# Side-chain replacements in a minibinder against a Neptunomonas DUF5675 protein

The starting design was a 74-residue minibinder that laid its first strand alongside a strand of its target, a DUF5675 family protein from Neptunomonas. All structures and effects on binding were computed rather than measured.

Target sequence: MADQNGCTIRVVRKWQTPSSTISEYTVDDADISGYMLEEKGPSTTLPNLDRRIPAGSYSLMWHSSARFKKILPKLFNDEVPASRQILIHRGNSASDTEGCLLPGTSKGPNHVNKSGVKVQELIKHLQACDINSSQVIITEEFS

Starting binder: VKKARYREIYISVDLSPEEVREQLAEMFGVSVSNVKASLRKDSKGKTVRVYILTLPDGFEIKFIEPDENSSYLN

In silico complex, binder last:
Amino acid sequence: MADQNGCTIRVVRKWQTPSSTISEYTVDDADISGYMLEEKGPSTTLPNLDRRIPAGSYSLMWHSSARFKKILPKLFNDEVPASRQILIHRGNSASDTEGCLLPGTSKGPNHVNKSGVKVQELIKHLQACDINSSQVIITEEFS
Amino acid sequence: VKKARYREIYISVDLSPEEVREQLAEMFGVSVSNVKASLRKDSKGKTVRVYILTLPDGFEIKFIEPDENSSYLN
């Protein structure tokens, strides 16, 4: 197996309501893009407050999830420890987020569509990367 | 310097070793018999579990459960 590089997922927060945050995302050097649904702001590092994680750079690891019966990517960094359980997982509505990132093909008010398809797309891509060197970069461009 | 025939990847787990083996086998398109779970000692002597997935060409992927007291996770 040839040496693999880390992959970068860029998440740009663009829309927020009292119920949720919606971002556009792209994957560097790949034809992969879509939308992410997250919890409402303001951002926090603290667990159990029903708020999105702070903008910044996050490392990835795999997580074997009992809830989703699937191995999913988990975000962590020095401010948001892995124990916070911030996953990229399927879900279409704001109530499904629980602080996680929910990718989708399109967006609407407080929701994204076809989340399962985009999760599988990201998993397949990350399998080809060195996930230990991969990252999710979250920035904000709210109006 | 010899080229490595394996990669080490961190995994955190909510499921039994058998269920993790099944998830990894499905994810990488191999039979579950190509995914072995074993125990090893970390640098502090604590037992941790490793899942070793072998691809058809013999390349191994070693998925390592982080030590719960590891500075990486704390």
């Amino acid at each position: 197996m040839a040496d693999q590089n880390g992959c970068t997922i860029r998440v740009v927060r663009k829309w927020q309501t009292p119920s949720s945050t919606i971002s556009e995302y792209t994957v560097d050097d790949a034809d992969i893009s879509g939308y992410m649904l997250e919890e409402k702001g303001p951002s926090t590092t603290l667990p159990n407050l029903d708020r999105r994680i702070p903008a910044g750079s996050y490392s990835l690891m795999w997580h074997s999830s009992a809830r989703f019966k699937k191995i999913l990517p988990k975000l962590f960094n020095d401010e948001v420890p892995a124990s916070r359980q911030i996953l990229i997982h399927r879900g279409n509505s704001a109530s499904d987020t629980e602080g996680c990132l929910l990718p989708g093909t399109s967006k609407g008010p407080n929701h994204v569509n076809k989340s399962g398809v985009k999760v599988q797309e990201l998993i397949k891509h990350l399998q080809a990367c060195d996930i230990n060197s991969s990252q999710v970069i979250i920035t904000e461009e709210f109006s | 310097v010899k080229k490595a025939r394996y990669r080490e990847i961190y995994i955190s787990v909510d499921l039994s070793p058998e269920e993790v083996r099944e998830q990894l086998a499905e994810m990488f398109g191999v039979s579950v018999s190509n995914v072995k779970a074993s125990l090893r000692k970390d640098s502090k002597g604590k037992t941790v579990r490793v899942y070793i997935l072998t691809l058809p060409d013999g390349f191994e992927i070693k998925f390592i459960e982080p030590d719960e007291n590891s500075s990486y996770l704390n």

Binder Ser12 and Asp14 paired backbone to backbone with the target stretch from Trp62 to Ser64, while binder Ile11 rested against target Trp62. From the binder's first helix, Gln23, Leu24 and Met27 gathered around target Ile71. This design was the first lead.

## Round 1: Ile11 to Val

Ile11 to Val shifted predicted binding unfavorably. Isoleucine had touched target Trp62, and the variant could not be placed reliably. The shorter valine may have left that hydrophobic patch underfilled, and Ile11 stayed.

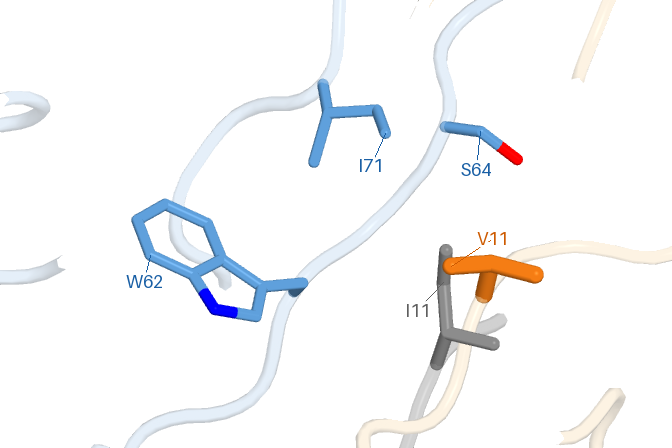
Ile11 to Val, with the old side chain gray, the new one orange, and target Trp62, Ser64 and Ile71 blue. Dashes in these pictures mark polar contacts in a single prediction; some don't hold up in repeat predictions, and the text doesn't count them.

## Round 2: Ile9 to Arg

With Ile9 to Arg, expected binding was far stronger than the current lead's. Isoleucine had only grazed the target, whereas arginine formed a salt bridge with target Asp130 and a hydrogen bond to target Gln4. A long, positive side chain plausibly suited these polar loops. Binder Phe28 and Phe63 also gained contact with target Gln127 and Trp62, respectively. This became the current lead.

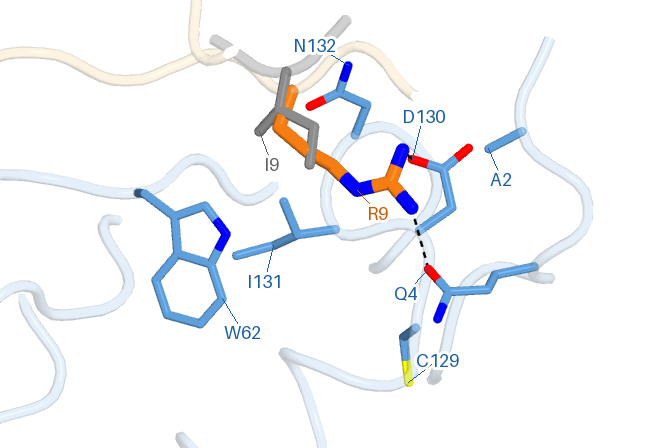
Ile9 to Arg near target Gln4, Trp62 and Asp130.

## Round 3: Phe63 to Val

The computed verdict on Phe63 to Val was a severely impaired binder. The ring, on the binder's fourth strand, had met target Trp62, and no dependable complex emerged without it. Valine probably lacked the reach to replace that aromatic contact.

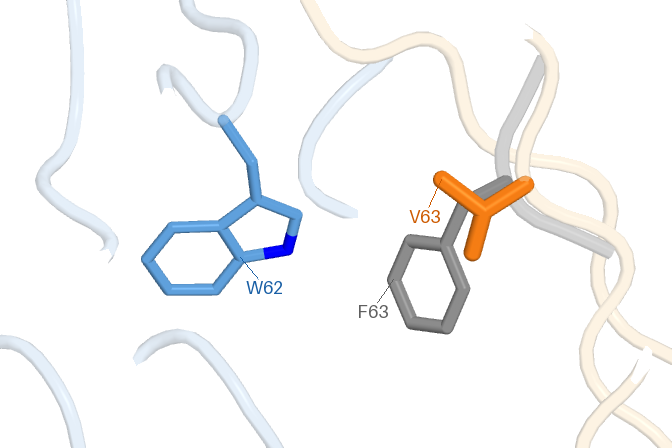
Phe63 to Val beside target Trp62.

## Round 4: Ala4 to Ser and Ile11 to Leu

Ala4 to Ser with Ile11 to Leu appeared inconsequential for predicted binding. Binder position 4 skimmed target Met1 either way. Leucine kept the contact with target Trp62 and also touched His63, Ser64 and Ile71. Beside the valine result, this suggested that bulk mattered more than branching. Neither replacement was kept.

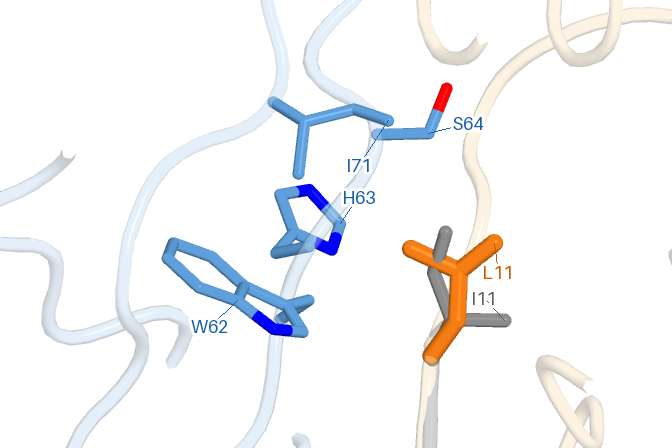
Ile11 to Leu among target Trp62, His63, Ser64 and Ile71.

## Round 5: Arg9 to Glu and Met27 to Leu

After Arg9 to Glu and Met27 to Leu, modelled binding deteriorated. Glutamate hydrogen-bonded to target Trp62 but put a like charge beside target Asp130, where the salt bridge had been. Leucine still met target Trp62 and Ile71 but lost methionine's contacts with Gln127. Either replacement could have been responsible.

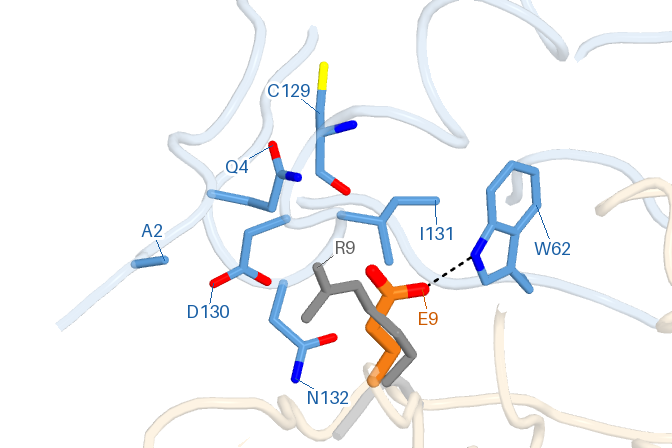
Arg9 to Glu near target Trp62, Asp130 and Ile131.

## Round 6: Phe63 to Asp

Placed in the current lead, Phe63 to Asp shifted predicted binding sharply downward. The variant had no trustworthy placement. Aspartate removed the ring that met target Trp62 and presumably brought a charge into nonpolar surroundings.

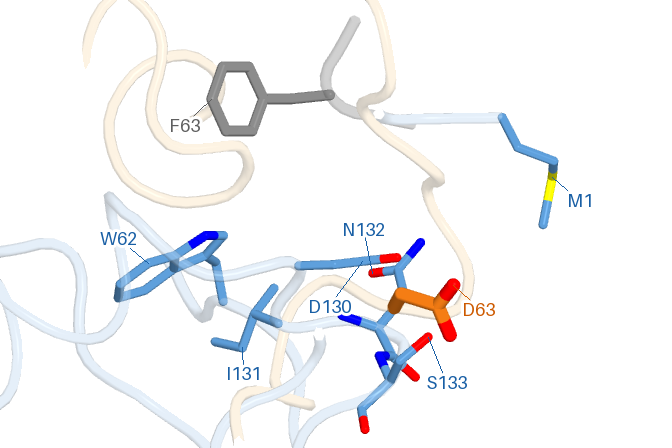
Phe63 to Asp, overlaid on the earlier design's pose, with target Trp62, Asp130 and Ile131.

## Round 7: Val13 to Gln

For Val13 to Gln, expected binding was weaker than the current lead's. Valine had rested on target Ser64, which glutamine only brushed. Binder Asp14 and Leu15 gained contacts, but binder Ser12 lost a backbone hydrogen bond to target His63, and binder Gln23 lost its bond to target Ser64. The longer side chain may have disturbed its neighbors.

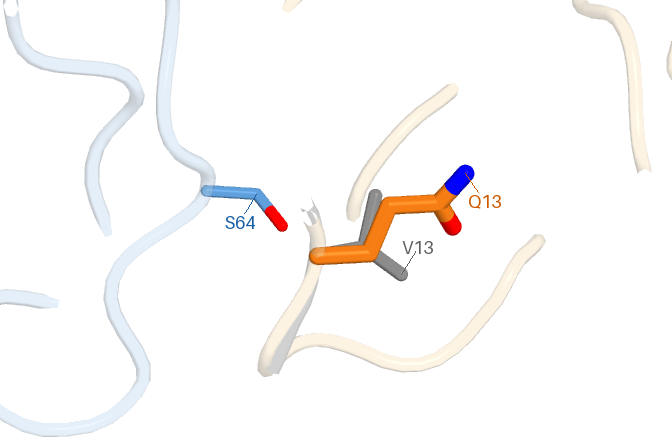
Val13 to Gln beside target Ser64.

## Round 8: Gln23 to Leu

Gln23 to Leu was judged a much poorer binder in the predictions. Glutamine had hydrogen-bonded to target Ser64 and the Ser65 backbone while lying against Lys70 and Ile71. The variant found no convincing fit, perhaps because leucine's side chain cannot form those bonds.

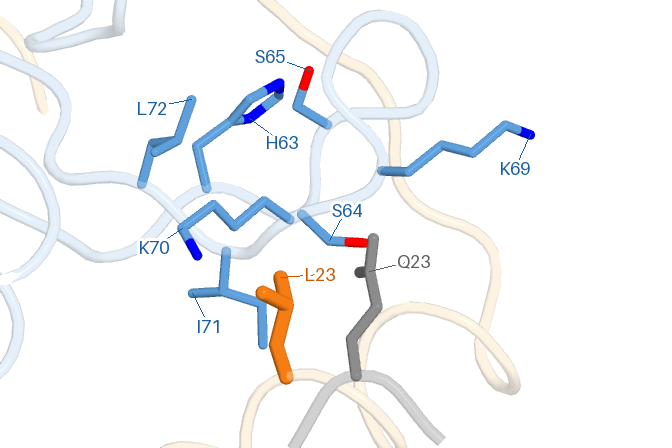
Gln23 to Leu, overlaid on the earlier design's pose, with target Ser64, Ser65, Lys70 and Ile71.

## Round 9: Arg9 to Phe and Ser12 to Glu

Arg9 to Phe with Ser12 to Glu appeared highly detrimental to modelled binding. The pair removed arginine's salt bridge to target Asp130 and replaced a serine that bonded to target His63 and Lys74. The new arrangement was uncertain, and the two effects could not be separated.

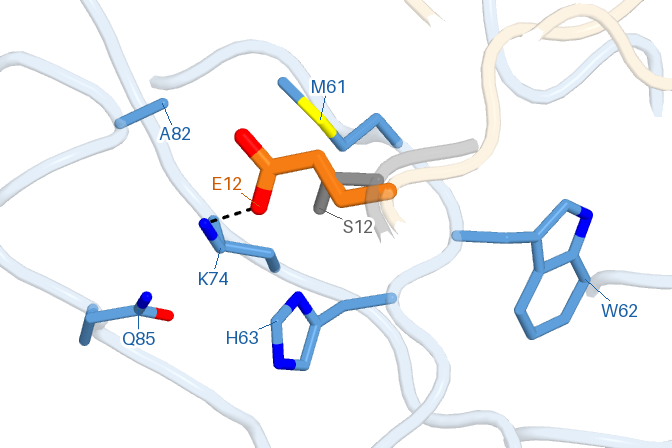
Ser12 to Glu near target Met61, His63 and Lys74.

## Round 10: Asp14 to Tyr

Predicted binding fell steeply after Asp14 to Tyr. This loop aspartate had hydrogen-bonded to target His63 and paired with the target Ser64 backbone. No reliable complex resulted, so a poor fit for the bulky ring was only an inference.

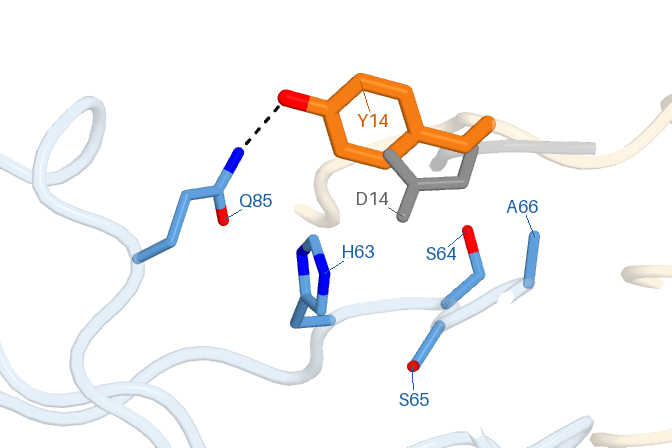
Asp14 to Tyr near target His63, Ser64 and Ala66.

## Round 11: Val20 to Phe

Val20 to Phe caused a large unfavorable shift in computed binding. Valine, in the binder's first helix, had scarcely reached target Ser64, and the variant's placement was unresolved. Direct contacts explained little, though the ring may have crowded the helix against the paired strands.

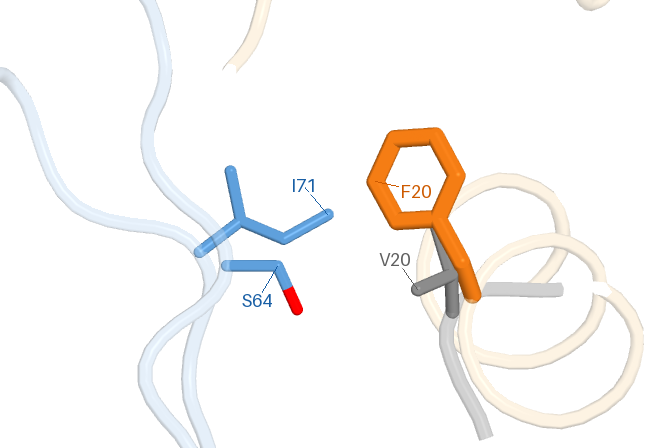
Val20 to Phe with target Ser64 and Ile71.

## Round 12: Lys3 to Asn and Ser12 to Met

Lys3 to Asn plus Ser12 to Met was expected to bind more weakly than the current lead. Binder position 3 had no lasting target contact in either form. Methionine preserved the strand pairing and touched target Met61 but lost the hydrogen bonds to target His63 and Lys74. That loss seemed the likelier cause, although it was not isolated.

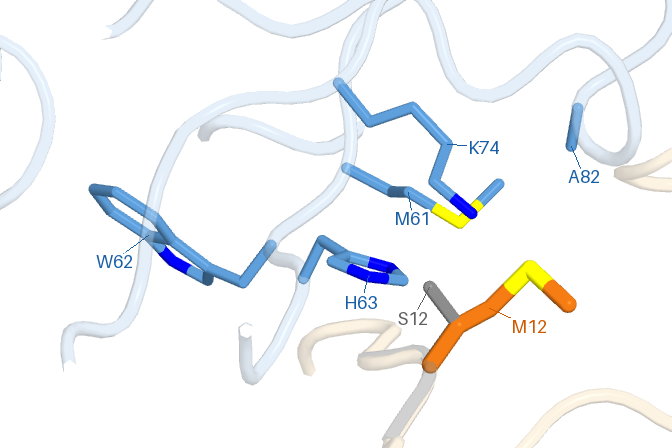
Ser12 to Met near target Met61, His63 and Lys74.

## Round 13: Val13 to Ala

The computed verdict on Val13 to Ala was an improved binder. Alanine only grazed target His63 and Ser64, and binder Phe28 eased off target Gln127, but binder Asp14 gained a hydrogen bond to the target Ala66 backbone. Since glutamine had fared worse here, a small side chain may have let the adjoining loop settle. This became the current lead.

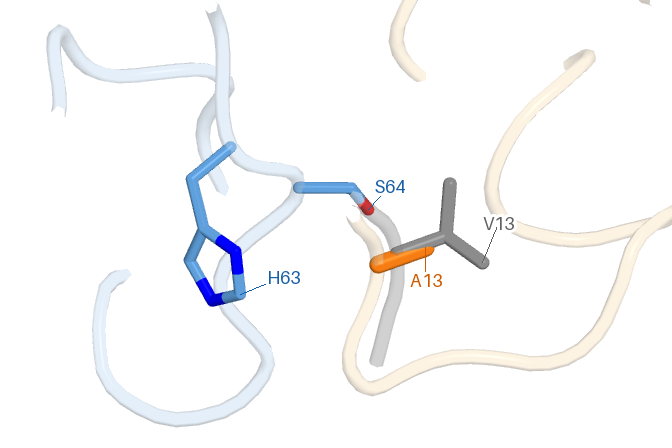
Val13 to Ala beside target His63 and Ser64.

## Round 14: Asn74 to Tyr

Asn74 to Tyr appeared very harmful to predicted binding. Neither residue held a steady target contact at the binder's C terminus, and binder Arg9 merely gained contact with target Ile131. The contacts did not explain this result.

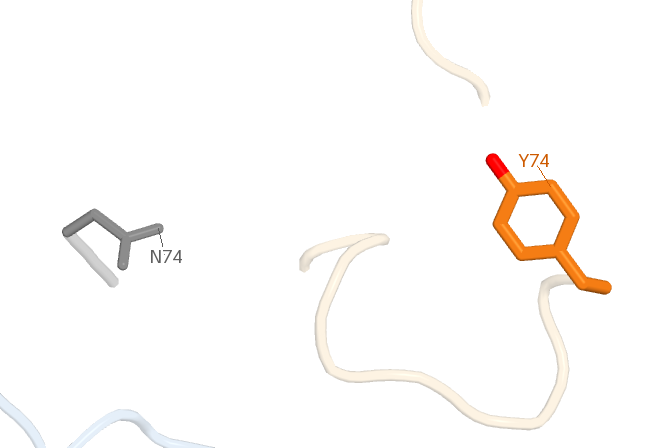
Asn74 to Tyr, with the old binder overlaid on the new pose and no target residue close enough to draw.

## Round 15: Asp14 to Leu

After Asp14 to Leu, modelled binding deteriorated greatly. Aspartate had been bonding to target His63, Ser64 and Ala66, and the variant could not be positioned with confidence. Together with tyrosine, leucine pointed to a need for a compact polar residue.

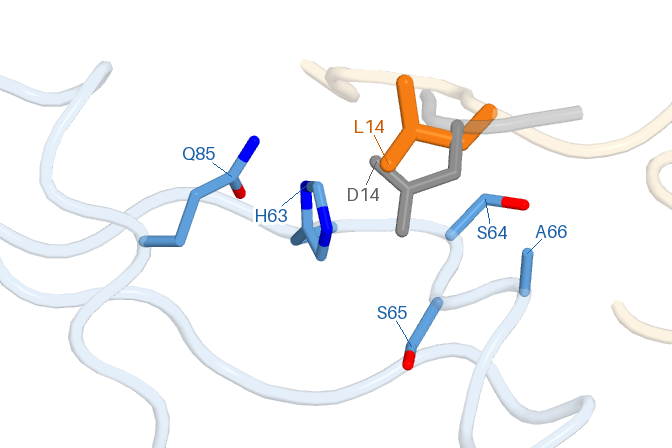
Asp14 to Leu near target His63, Ser64 and Ala66.

## Round 16: Arg9 to Ala and Phe28 to Tyr

Arg9 to Ala and Phe28 to Tyr together shifted predicted binding favorably. Alanine gave up salt bridges to target Asp3 and Asp130 and a hydrogen bond to Gln4. However, binder Arg7 now bonded to target Gln4 and the Gln127 backbone, and tyrosine pressed against target Gln127, which phenylalanine had only brushed. These contacts may have outweighed the loss, but neither replacement could be credited alone. Both entered the current lead.

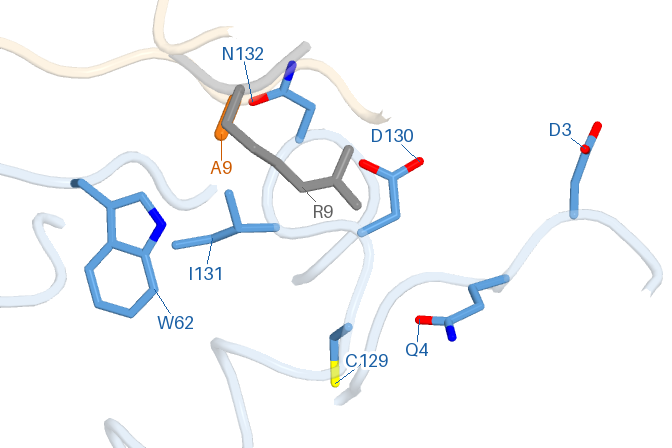
Arg9 to Ala near target Asp3, Gln4 and Asp130.

## Round 17: Ser12 to Asp

For Ser12 to Asp, expected binding was on par with the current lead's. Aspartate retained the strand pairing and a hydrogen bond to target His63, and formed a salt bridge with target Lys74. It also touched target Met61, as did binder Tyr10 and Pro66. The cost of desolvating a charge may have offset these gains, and Ser12 stayed.

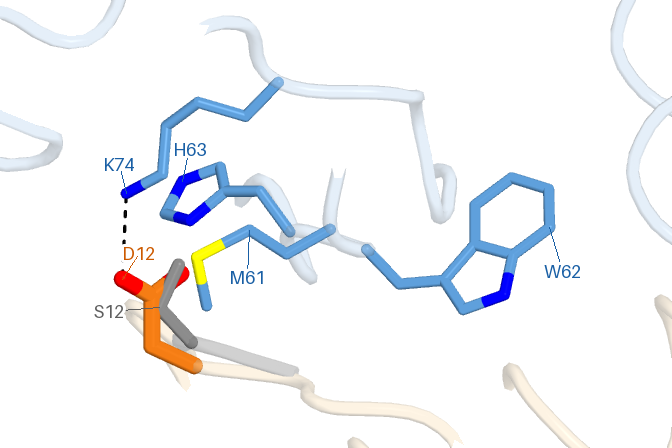
Ser12 to Asp near target Met61, Trp62, His63 and Lys74.

## The final design: Ile9 to Ala, Val13 to Ala and Phe28 to Tyr

The best design came from round 16. Its interface was confidently modelled, and its predicted binding was far better than the start's.

Final binder: VKKARYREAYISADLSPEEVREQLAEMYGVSVSNVKASLRKDSKGKTVRVYILTLPDGFEIKFIEPDENSSYLN

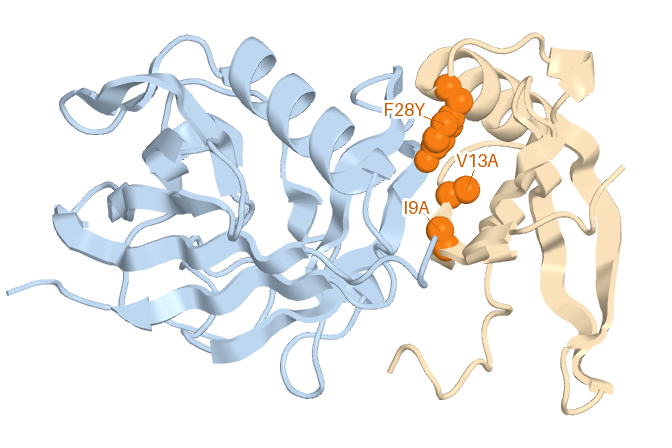
The final complex, with the target pale blue, the binder pale orange and side chains that differ from the start as orange spheres.

## What this target wants

The predictions favored a binder strand paired with target Trp62 through Ser64, carrying short polar side chains: Ser or Asp at binder position 12 for target His63 and Lys74, and Asp at 14. Around target Trp62 and Ile71, they favored hydrophobic bulk from binder Ile or Leu at 11 and Phe63, alongside Leu24 and Met27, with binder Gln23 bonding to target Ser64.

Alanine was preferred at binder position 13. Toward target Gln4 and the stretch from Gln127 to Asp130, binder Arg9 served well, and Ala9 with Tyr28 served better, with Arg7 supplying hydrogen bonds. On the binder, the predictions argued against shrinking 11 or 63, enlarging 13 or 20, making 14 or 23 hydrophobic and, for unexplained reasons, placing Tyr at 74. Long side chains at 12 and Glu or Phe at 9 also looked unfavorable, though they were tried only in paired replacements.